# Mutating an antibody Fv against Sulfolobaceae ubiquitin

The target was ubiquitin from Sulfolobaceae.

Target sequence: MVKVILRGPLSNTFGQSIFLINDDNLISVLKNFDKFGLIIDQGKVKPGYIVLVNGKDSRLLDTVTLGDSDVVEIIPINHGG

Starting Fv, numbered sequentially along each chain: VH: QVQLQQSGPRLVRPSQTLSLTCAISGDSVSSTGLAWSWIRQSPSRGLEWLGRTYYYFQWFNEYAVSVKSRITVNPDTSRNQFTLQLNSVTPEDTALYYCARGGVFYPPIDFDYWGQGTLVTVSS VL: QSALTQPASVSGSPGQSITISCTGTSSEIASLDDVTWYQQHPDKAPKVLLYYVDKRASGVSSRFSGSKSGNTASLTISGLQAEDQADYHCSSDGIQDLFVFGGGTKLTVL

Predicted starting complex, target first:
């Protein structure tokens, strides 16, 4: 199970701070709990979120297979307007 | 040397607001990747994490479910400190209160620096 | 009731090894991959011993070791010494709250 941690106000939005998801693809993992499309749109992370995989910005990573020891963190960021 | 120094009243009446301050030396309350928590300890419930504040491009707060309707944790960058406000206290809030430093993002070490503790009694 | 269960007390003699358990419920604890252990002497704040199951904090003796199996994490203290007499706490991420502590274990060295 991949551990997804919702930072800041996102835990209130989704009703819990942590989700455990049985999937190995980052976008599929996020879509699993993102029922209303607040984070993912058209297979991509929407603007205003930083997604970290094991503490590293996902935009700086090559495609990786996720598994039981992996931690994904989602941080809502206001980019100056 | 990071040090956390607590201050605040030790006796609070029921229904009032408990307010504590934690002054930071050797570090900055706005340091990216660090988080500043309040934790309390009582004989009946042991250690309980209450909430935290941290800076990452903007300020964030995260609170324990049991207190989130009553708690505010605020940073003060000008004094390099952070505060706890816990509203509408009852005798159940009587505890030894600690401030503590941790990390926000994987893999953090929580909680590596602690204040000296403040025993707060809530009673008439 | 804490979502992490520890025995209330454990005792041992100098030179022995003892183990303190920390058991999570699958409905309230995400995993024990992040379990952290603290030592607390009387009238002192807790001190980190181990984090991420088995990694020792700086300056912590190799007599302290950790492990995890299923829903139970364990702290083992080998070569027990009088100074090890203290309270021991575990913590881990919860599904609802970011930090959940166990109820604590009082270790007595006899």
């Amino acid at each position: 199970m991949v551990k997804v941690i919702l930072r800041g106000p996102l835990s209130n939005t989704f009703g819990q701070s942590i989700f455990l998801i049985n999937d190995d693809n980052l976008i599929s993992v996020l879509k699993n709990f993102d029922k209303f499309g607040l984070i993912i749109d058209q297979g991509k992370v929407k603007p205003g979120y930083i997604v970290l995989v094991n503490g590293k910005d996902s935009r700086l990573l090559d495609t990786v297979t996720l598994g039981d020891s992996d931690v994904v963190e989602i941080i809502p960021i206001n980019h100056g307007g | 040397q990071v040090q956390l120094q607590q201050s605040g009243p030790r006796l609070v009446r029921p229904s009032q607001t408990l307010s504590l301050t934690c002054a930071i030396s050797g570090d900055s309350v706005s340091s990216t990747g660090l988080a500043w928590s309040w934790i309390r300890q009582s004989p009946s419930r042991g250690l309980e994490w209450l909430g935290r504040t941290y800076y990452y491009f903007q300020w964030f707060n995260e609170y324990a479910v049991s207190v989130k309707s009553r708690i505010t944790v605020n940073p003060d960058t000008s004094r390099n400190q952070f505060t706890l406000q816990l509203n509408s206290v009852t005798p159940e809030d009587t505890a030894l209160y600690y401030c503590a430093r941790g990390g926000v993002f994987y893999p953090p070490i929580d909680f590596d620096y602690w204040g000296q503790g403040t025993l707060v009694t809530v009673s008439s | 009731q804490s979502a992490l269960t520890q025995p209330a007390s454990v005792s041992g003699s100098p030179g022995q090894s003892i183990t303190i358990s920390c058991t999570g419920t699958s409905s309230e604890i995400a995993s024990l991959d992040d379990v952290t252990w603290y030592q607390q002497h009387p009238d002192k704040a807790p001190k980190v011993l181990l984090y991420y199951v088995d990694k020792r904090a700086s300056g912590v003796s190799s007599r302290f070791s950790g492990s995890k199996s299923g829903n139970t994490a364990s702290l083992t203290i080998s070569g027990l010494q009088a100074e090890d007499q203290a309270d021991y706490h575990c913590s881990s991420d919860g599904i609802q709250d970011l930090f959940v502590f166990g109820g604590g274990t009082k270790l007595t060295v006899l």

Nothing was measured at the bench: all structures and all effects described here were computed predictions.

## Candidate 1: VH Tyr56→Ser

VH Tyr56→Ser was predicted to be strongly deleterious, and the starting design remained the running best. In CDR-H2, the tyrosine had rested against a hydrophobic patch formed by target Ile50, Ile75 and Ile77. With serine there, the complex could not be modelled with confidence. A short, polar side chain was probably unable to cover the isoleucines as the aromatic ring had.

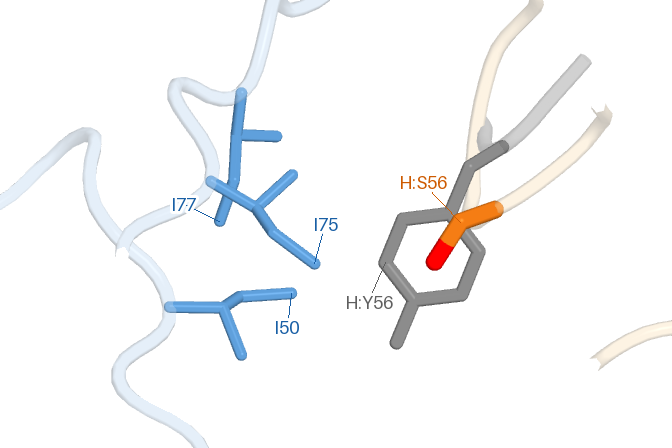
VH Tyr56→Ser, with the old side chain in gray, the new one in orange, and target Ile50, Ile75 and Ile77 in blue. Each close-up shows one of several predicted models, with close polar atoms joined by dashes; the discussion ignores those that don't recur across predictions.

## Candidate 2: VH Phe57→Gly + VL Gln96→Lys

Predicted affinity decreased with VH Phe57→Gly + VL Gln96→Lys, and neither mutation was kept. VH Phe57 in CDR-H2 had leaned on target Ile50 and Ile77, whereas glycine made no consistent contact. In CDR-L3, lysine preserved the hydrogen bond from the VL backbone to target Ser17.

Elsewhere, VH Tyr54 gained a hydrogen bond to the backbone of target Gly8, and VH Gln58 settled against target Ile77. Loss of the phenyl ring seemed the likelier cause of the decline, although neither mutation was tried alone.

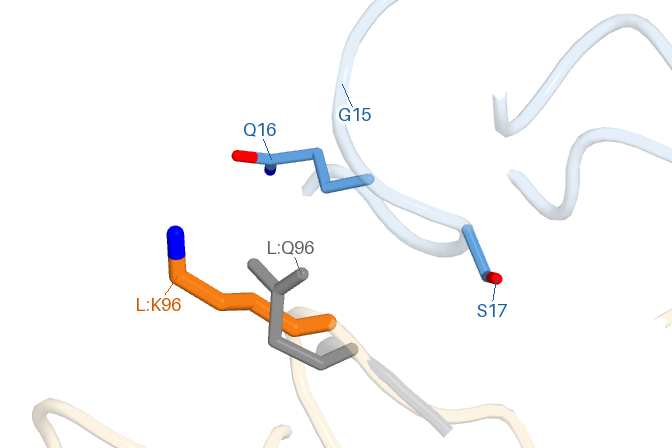
VL Gln96→Lys beside target Gly15, Gln16 and Ser17.

## Candidate 3: VH Phe60→Glu

VH Phe60→Glu brought a large decrease in predicted affinity and was discarded. This CDR-H2 phenylalanine had lain across target Gly8, Pro9, Ile75, Pro76 and Ile77, and the glutamate variant yielded no reliable binding geometry. A carboxylate is costly to remove from water, and this largely nonpolar surface presumably offered little in return.

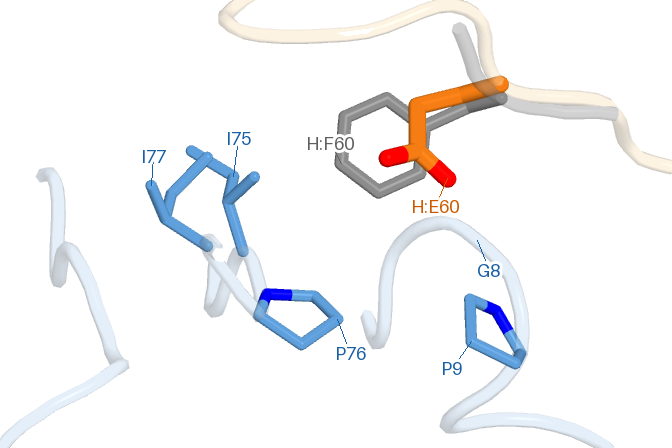
VH Phe60→Glu, overlaid on the earlier design's pose, with target Gly8, Pro9, Ile75, Pro76 and Ile77.

## Candidate 4: VL Ser31→Trp

VL Ser31→Trp was predicted to be neutral, so serine stayed. The CDR-L1 serine had only grazed target Lys3. Tryptophan reached target Leu20, and VL Ile95 also came into contact with that leucine. The added hydrophobic contact brought no clear gain, for reasons the contacts did not reveal.

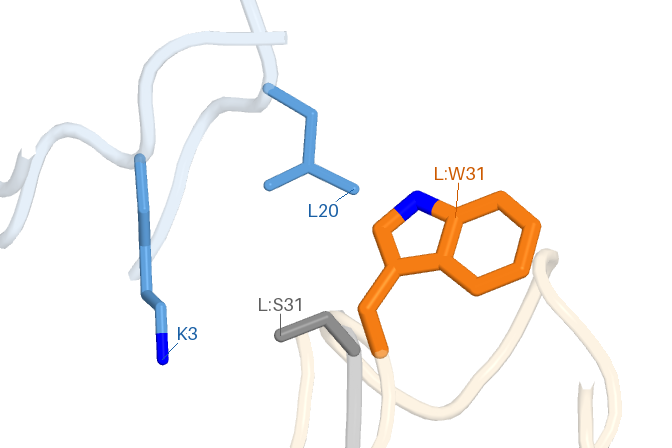
VL Ser31→Trp with target Lys3 and Leu20.

## Candidate 5: VH Phe60→Leu

With VH Phe60→Leu, predicted affinity was essentially unchanged, and the running best kept its phenylalanine. Leucine still met target Gly8 but gave up Pro9, Ile75, Pro76 and Ile77. Meanwhile, VH Gln58 gained a hydrogen bond to the backbone of target Pro76, VH Glu62 came against target Arg7, and VL Asp34 formed a salt bridge with target Lys3.

Those gains may have offset the smaller footprint. Set beside the glutamate result, this suggested that nonpolar character mattered more at VH position 60 than the ring itself.

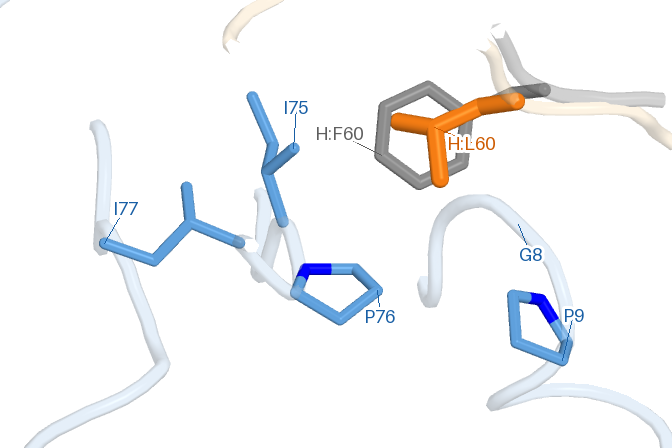
VH Phe60→Leu with target Gly8, Pro9, Ile75, Pro76 and Ile77.

## Candidate 6: VH Val104→Ala + VL Ile95→Leu

VH Val104→Ala + VL Ile95→Leu was predicted to be beneficial, and this candidate became the running best. In CDR-H3, VH residue 104 bonded to target Arg7 through its backbone, so shortening the side chain left that hydrogen bond intact. Its neighbour VH Phe105 now also lay against the arginine.

In CDR-L3, leucine retained the backbone-to-backbone hydrogen bonds with target Ser17 and Ile18, while its packing shifted from target Gln16 to Ile18 and Leu20. These nonpolar partners plausibly suited an aliphatic side chain better, and alanine may have made room for VH Phe105. The benefit could not be assigned to either mutation alone.

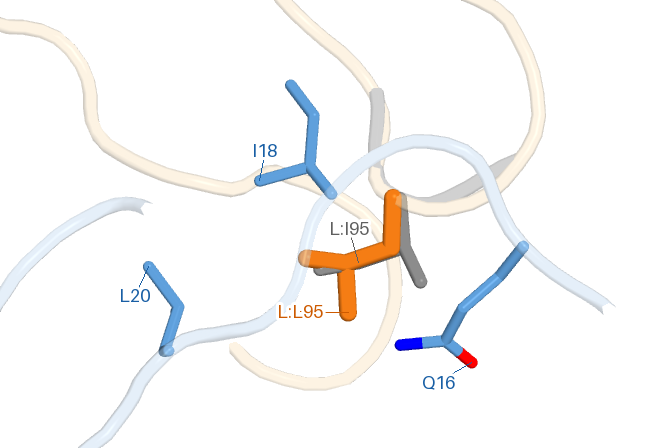
VL Ile95→Leu among target Gln16, Ile18 and Leu20.

## Candidate 7: VH Tyr56→Leu + VH Tyr106→Asp

Predicted affinity decreased sharply for VH Tyr56→Leu + VH Tyr106→Asp, and the pair was dropped. VH Tyr56 had covered the target's isoleucine patch. VH Tyr106 in CDR-H3 had contacted target Asn54 and Val71, with a hydrogen bond from its backbone to target Glu73.

No dependable pose emerged for the variant. Leucine may have been too small for the patch, and aspartate may have been repelled by target Glu73, but the two effects could not be separated.

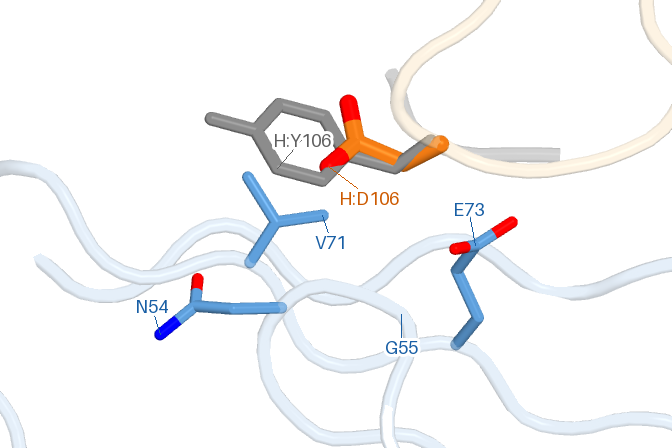
VH Tyr106→Asp near target Asn54, Gly55, Val71 and Glu73.

## Candidate 8: VH Tyr56→Val + VH Tyr106→Arg

The combination VH Tyr56→Val + VH Tyr106→Arg was predicted to be highly deleterious and was not adopted. Valine lost steady contact with the target. Arginine kept the backbone hydrogen bond to target Glu73 and lay along Val71 and Glu73, but it lost Asn54 and brought a positive charge close to target Arg7.

VH Tyr54 gained a hydrogen bond to the backbone of target Gly8, which did not rescue the candidate. Both the vacated hydrophobic surface and charge repulsion could have contributed.

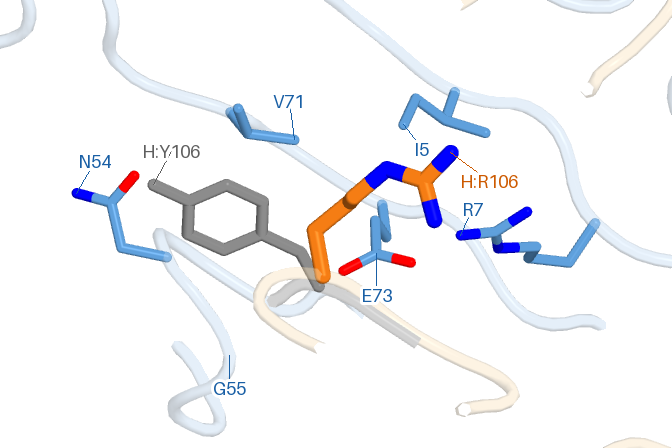
VH Tyr106→Arg with target Ile5, Arg7, Asn54, Gly55, Val71 and Glu73.

## Candidate 9: VL Gln96→Asn

The predicted effect of VL Gln96→Asn was neutral, and glutamine was retained. The backbone hydrogen bond to target Ser17 survived, as it had with lysine, consistent with an interaction that depended little on the side chain. VL Leu95 lost its contact with target Leu20 at no evident cost, suggesting that this contact was not decisive by itself.

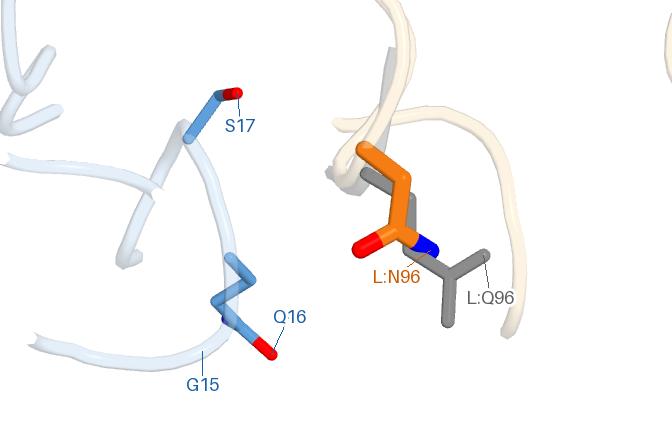
VL Gln96→Asn beside target Gly15, Gln16 and Ser17.

## Candidate 10: VH Phe57→Gly + VH Ala104→Leu

A steep decrease in predicted affinity followed VH Phe57→Gly + VH Ala104→Leu, leaving the running best unchanged. The phenylalanine had covered target Ile50 and Ile77, and the alanine backbone had bonded to target Arg7. The mutated Fv could not be placed confidently on the target.

Both candidates with glycine at VH position 57 had now fared poorly, which pointed to a role for the ring. Crowding by leucine might have added to the damage, but there was no reliable structure to confirm it.

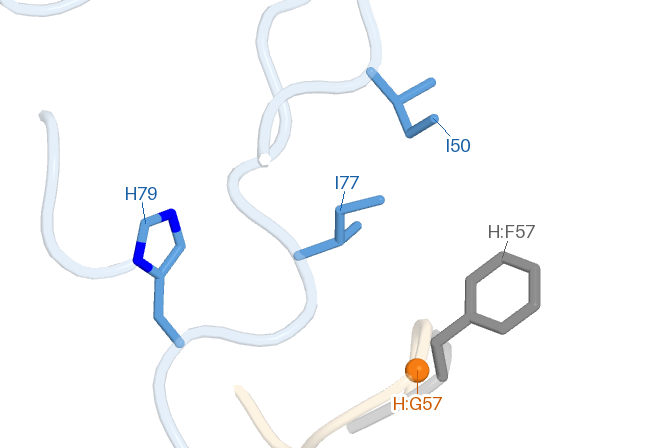
VH Phe57→Gly with target Ile50, Ile77 and His79.

## Candidate 11: VL Gly94→Ser

Predicted affinity increased with VL Gly94→Ser, which joined VH Ala104 and VL Leu95 in the running best. Glycine and serine alike only brushed target Ile18, so the contacts did not explain the gain. Serine allows less backbone freedom than glycine, and it may have steadied CDR-L3 next to the residues that hydrogen-bonded to the target.

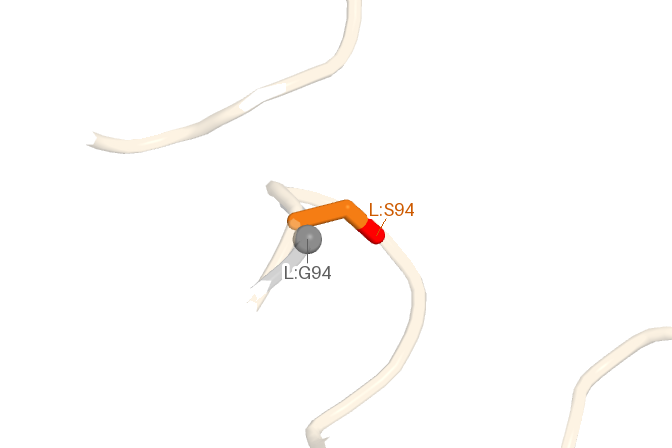
VL Gly94→Ser, with no target residue near enough to be drawn.

## Candidate 12: VL Asp33→Tyr + VL Asp93→Asn

VL Asp33→Tyr + VL Asp93→Asn was predicted to be deleterious and was set aside. In CDR-L1, aspartate had scarcely reached target Ser69, while tyrosine rested on target Asp68 and Ser69. In CDR-L3, asparagine stayed against target Ile18 but replaced the salt bridge to target Lys3 with a hydrogen bond.

VL Asp34 picked up a salt bridge to the same lysine. The original charge pair may have been better placed, though a penalty from the tyrosine could not be excluded.

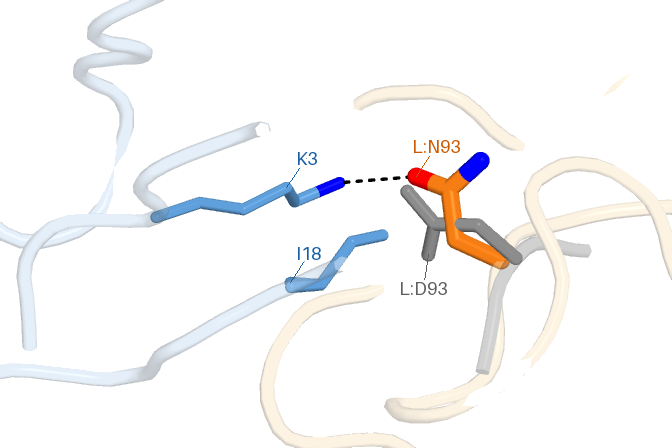
VL Asp93→Asn with target Lys3 and Ile18.

## Candidate 13: VH Tyr54→Asn

VH Tyr54→Asn decreased predicted affinity, so tyrosine stayed. This CDR-H2 residue had made only glancing contact with target Arg7 and Gly8, and asparagine skimmed Arg7 alone. However, VH Phe60 also lost contact with target Pro9. Since leucine at VH position 60 had tolerated that loss, it was unlikely to be the whole explanation. The tyrosine ring may have supported the shape of the loop more generally.

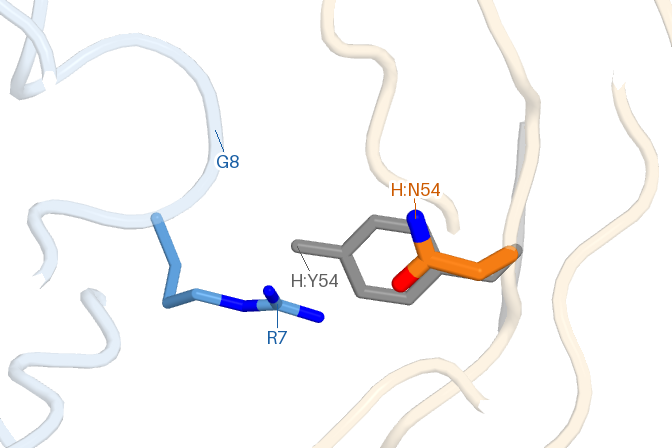
VH Tyr54→Asn near target Arg7 and Gly8.

## Candidate 14: VH Ala104→His + VH Tyr106→Ile

Together, VH Ala104→His + VH Tyr106→Ile were predicted to be deleterious, and neither was carried forward. Histidine lost the backbone hydrogen bond to target Arg7 and sat at the fringe of Arg7 and Glu73. Isoleucine contacted target Val71 and Glu73, but lacked the tyrosine's contact with Asn54 and its backbone hydrogen bond to Glu73.

VH Phe105 also came away from target Arg7. The pattern suggested that CDR-H3 had shifted, whether through the bulk of histidine, the β-branching of isoleucine, or both.

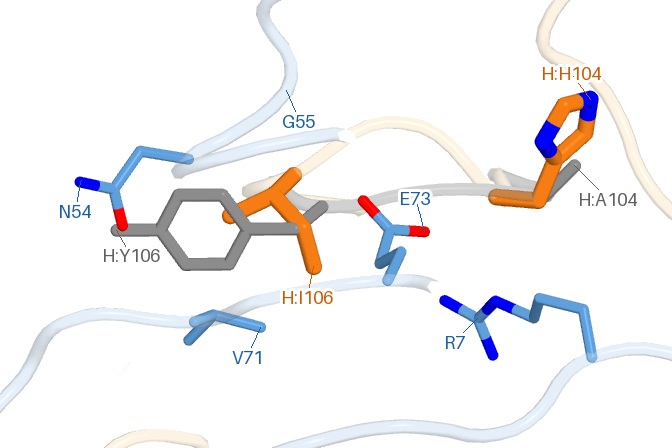
VH Ala104→His + VH Tyr106→Ile with target Arg7, Asn54, Gly55, Val71 and Glu73.

## Candidate 15: VH Tyr54→Glu + VH Tyr56→Val

For VH Tyr54→Glu + VH Tyr56→Val, predicted affinity decreased greatly, and the running best stood. Glutamate turned a marginal contact into a salt bridge with target Arg7. Valine, however, reached only Ile75 of the target's isoleucine patch. VH Phe60 lost target Ile77, and VH Phe105 lost target Arg7 and Glu73.

The new charge pair apparently could not make up for the lost packing. Every candidate lacking VH Tyr56 had fared very poorly, although only the serine variant isolated that position.

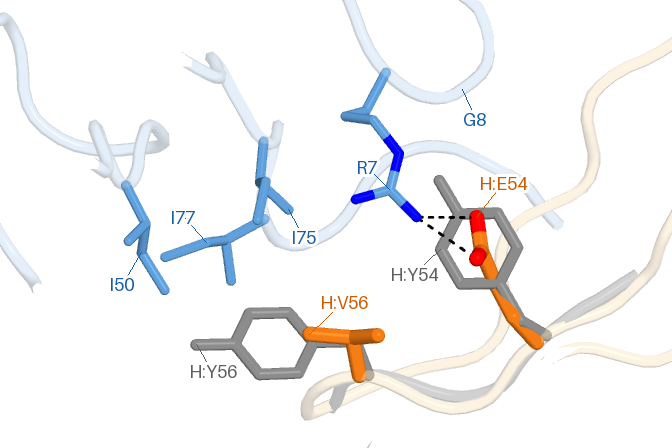
VH Tyr54→Glu + VH Tyr56→Val with target Arg7, Gly8, Ile50, Ile75 and Ile77.

## Candidate 16: VL Ile29→Leu + VL Ser94→Gly

VL Ile29→Leu + VL Ser94→Gly was predicted to be deleterious and was not kept. At VL position 29 in CDR-L1, neither residue engaged the target consistently, and at VL position 94 both merely grazed target Ile18. The contacts offered no explanation. The decline was consistent with undoing the serine's earlier predicted benefit, but the leucine might also have contributed.

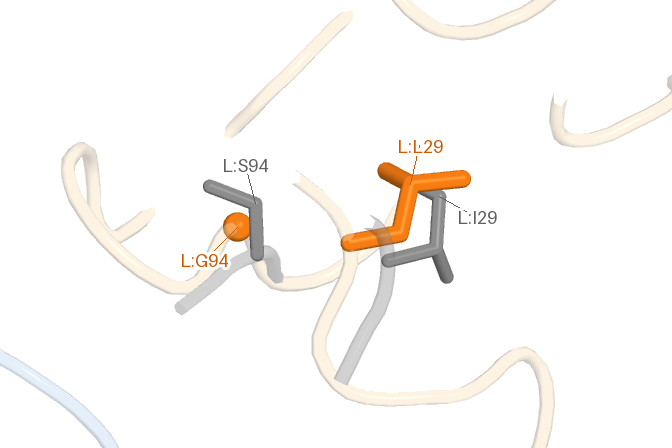
VL Ile29→Leu + VL Ser94→Gly, with no target residue close enough to show.

## The resulting design

Candidate 11 was the overall best, carrying VH Val104→Ala + VL Gly94→Ser + VL Ile95→Leu. Its predicted affinity was far higher than that of the starting Fv, and its interface was modelled with confidence.

Final sequence: VH: QVQLQQSGPRLVRPSQTLSLTCAISGDSVSSTGLAWSWIRQSPSRGLEWLGRTYYYFQWFNEYAVSVKSRITVNPDTSRNQFTLQLNSVTPEDTALYYCARGGAFYPPIDFDYWGQGTLVTVSS VL: QSALTQPASVSGSPGQSITISCTGTSSEIASLDDVTWYQQHPDKAPKVLLYYVDKRASGVSSRFSGSKSGNTASLTISGLQAEDQADYHCSSDSLQDLFVFGGGTKLTVL

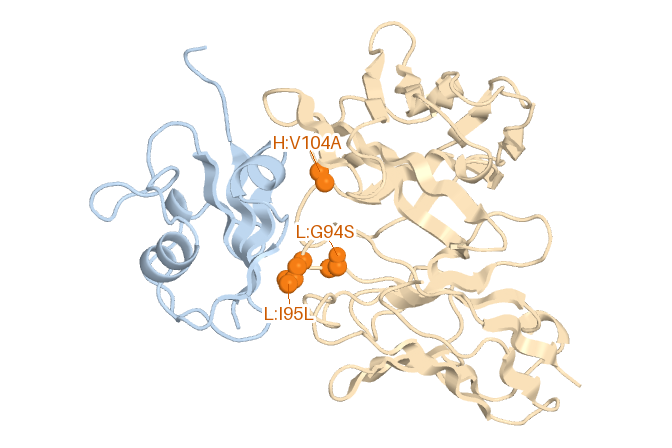
The whole final complex, with the target in pale blue, the Fv in pale orange, and side chains that differ from the start as orange spheres.

## What the predictions favored

The predictions favored aromatic cover of target Ile50, Ile75 and Ile77, supplied by VH Tyr56 and, on less direct evidence, VH Phe57. VH position 60 accepted nonpolar phenylalanine or leucine, and tyrosine was preferred at VH position 54 despite its slight contact.

In CDR-H3, the favored arrangement was a small VH residue 104 followed by aromatic Phe105 and Tyr106, with backbone hydrogen bonds to target Arg7 and Glu73. In CDR-L3, it was acidic VL Asp93 facing target Lys3, then VL Ser94, and then VL Leu95 pairing its backbone with target Ser17 and Ile18. VL position 96 accepted either glutamine or asparagine.

The predictions argued against shrinking the aromatics at VH positions 56 and 57 or placing a negative charge at VH position 60. Bulk at VH position 104, replacement of VH Tyr106 and neutralization of VL Asp93 also looked unfavorable, though each was seen only in a double mutant. New contacts were not enough by themselves: the predicted gains came from modest mutations that left the aromatic packing and backbone hydrogen bonds in place.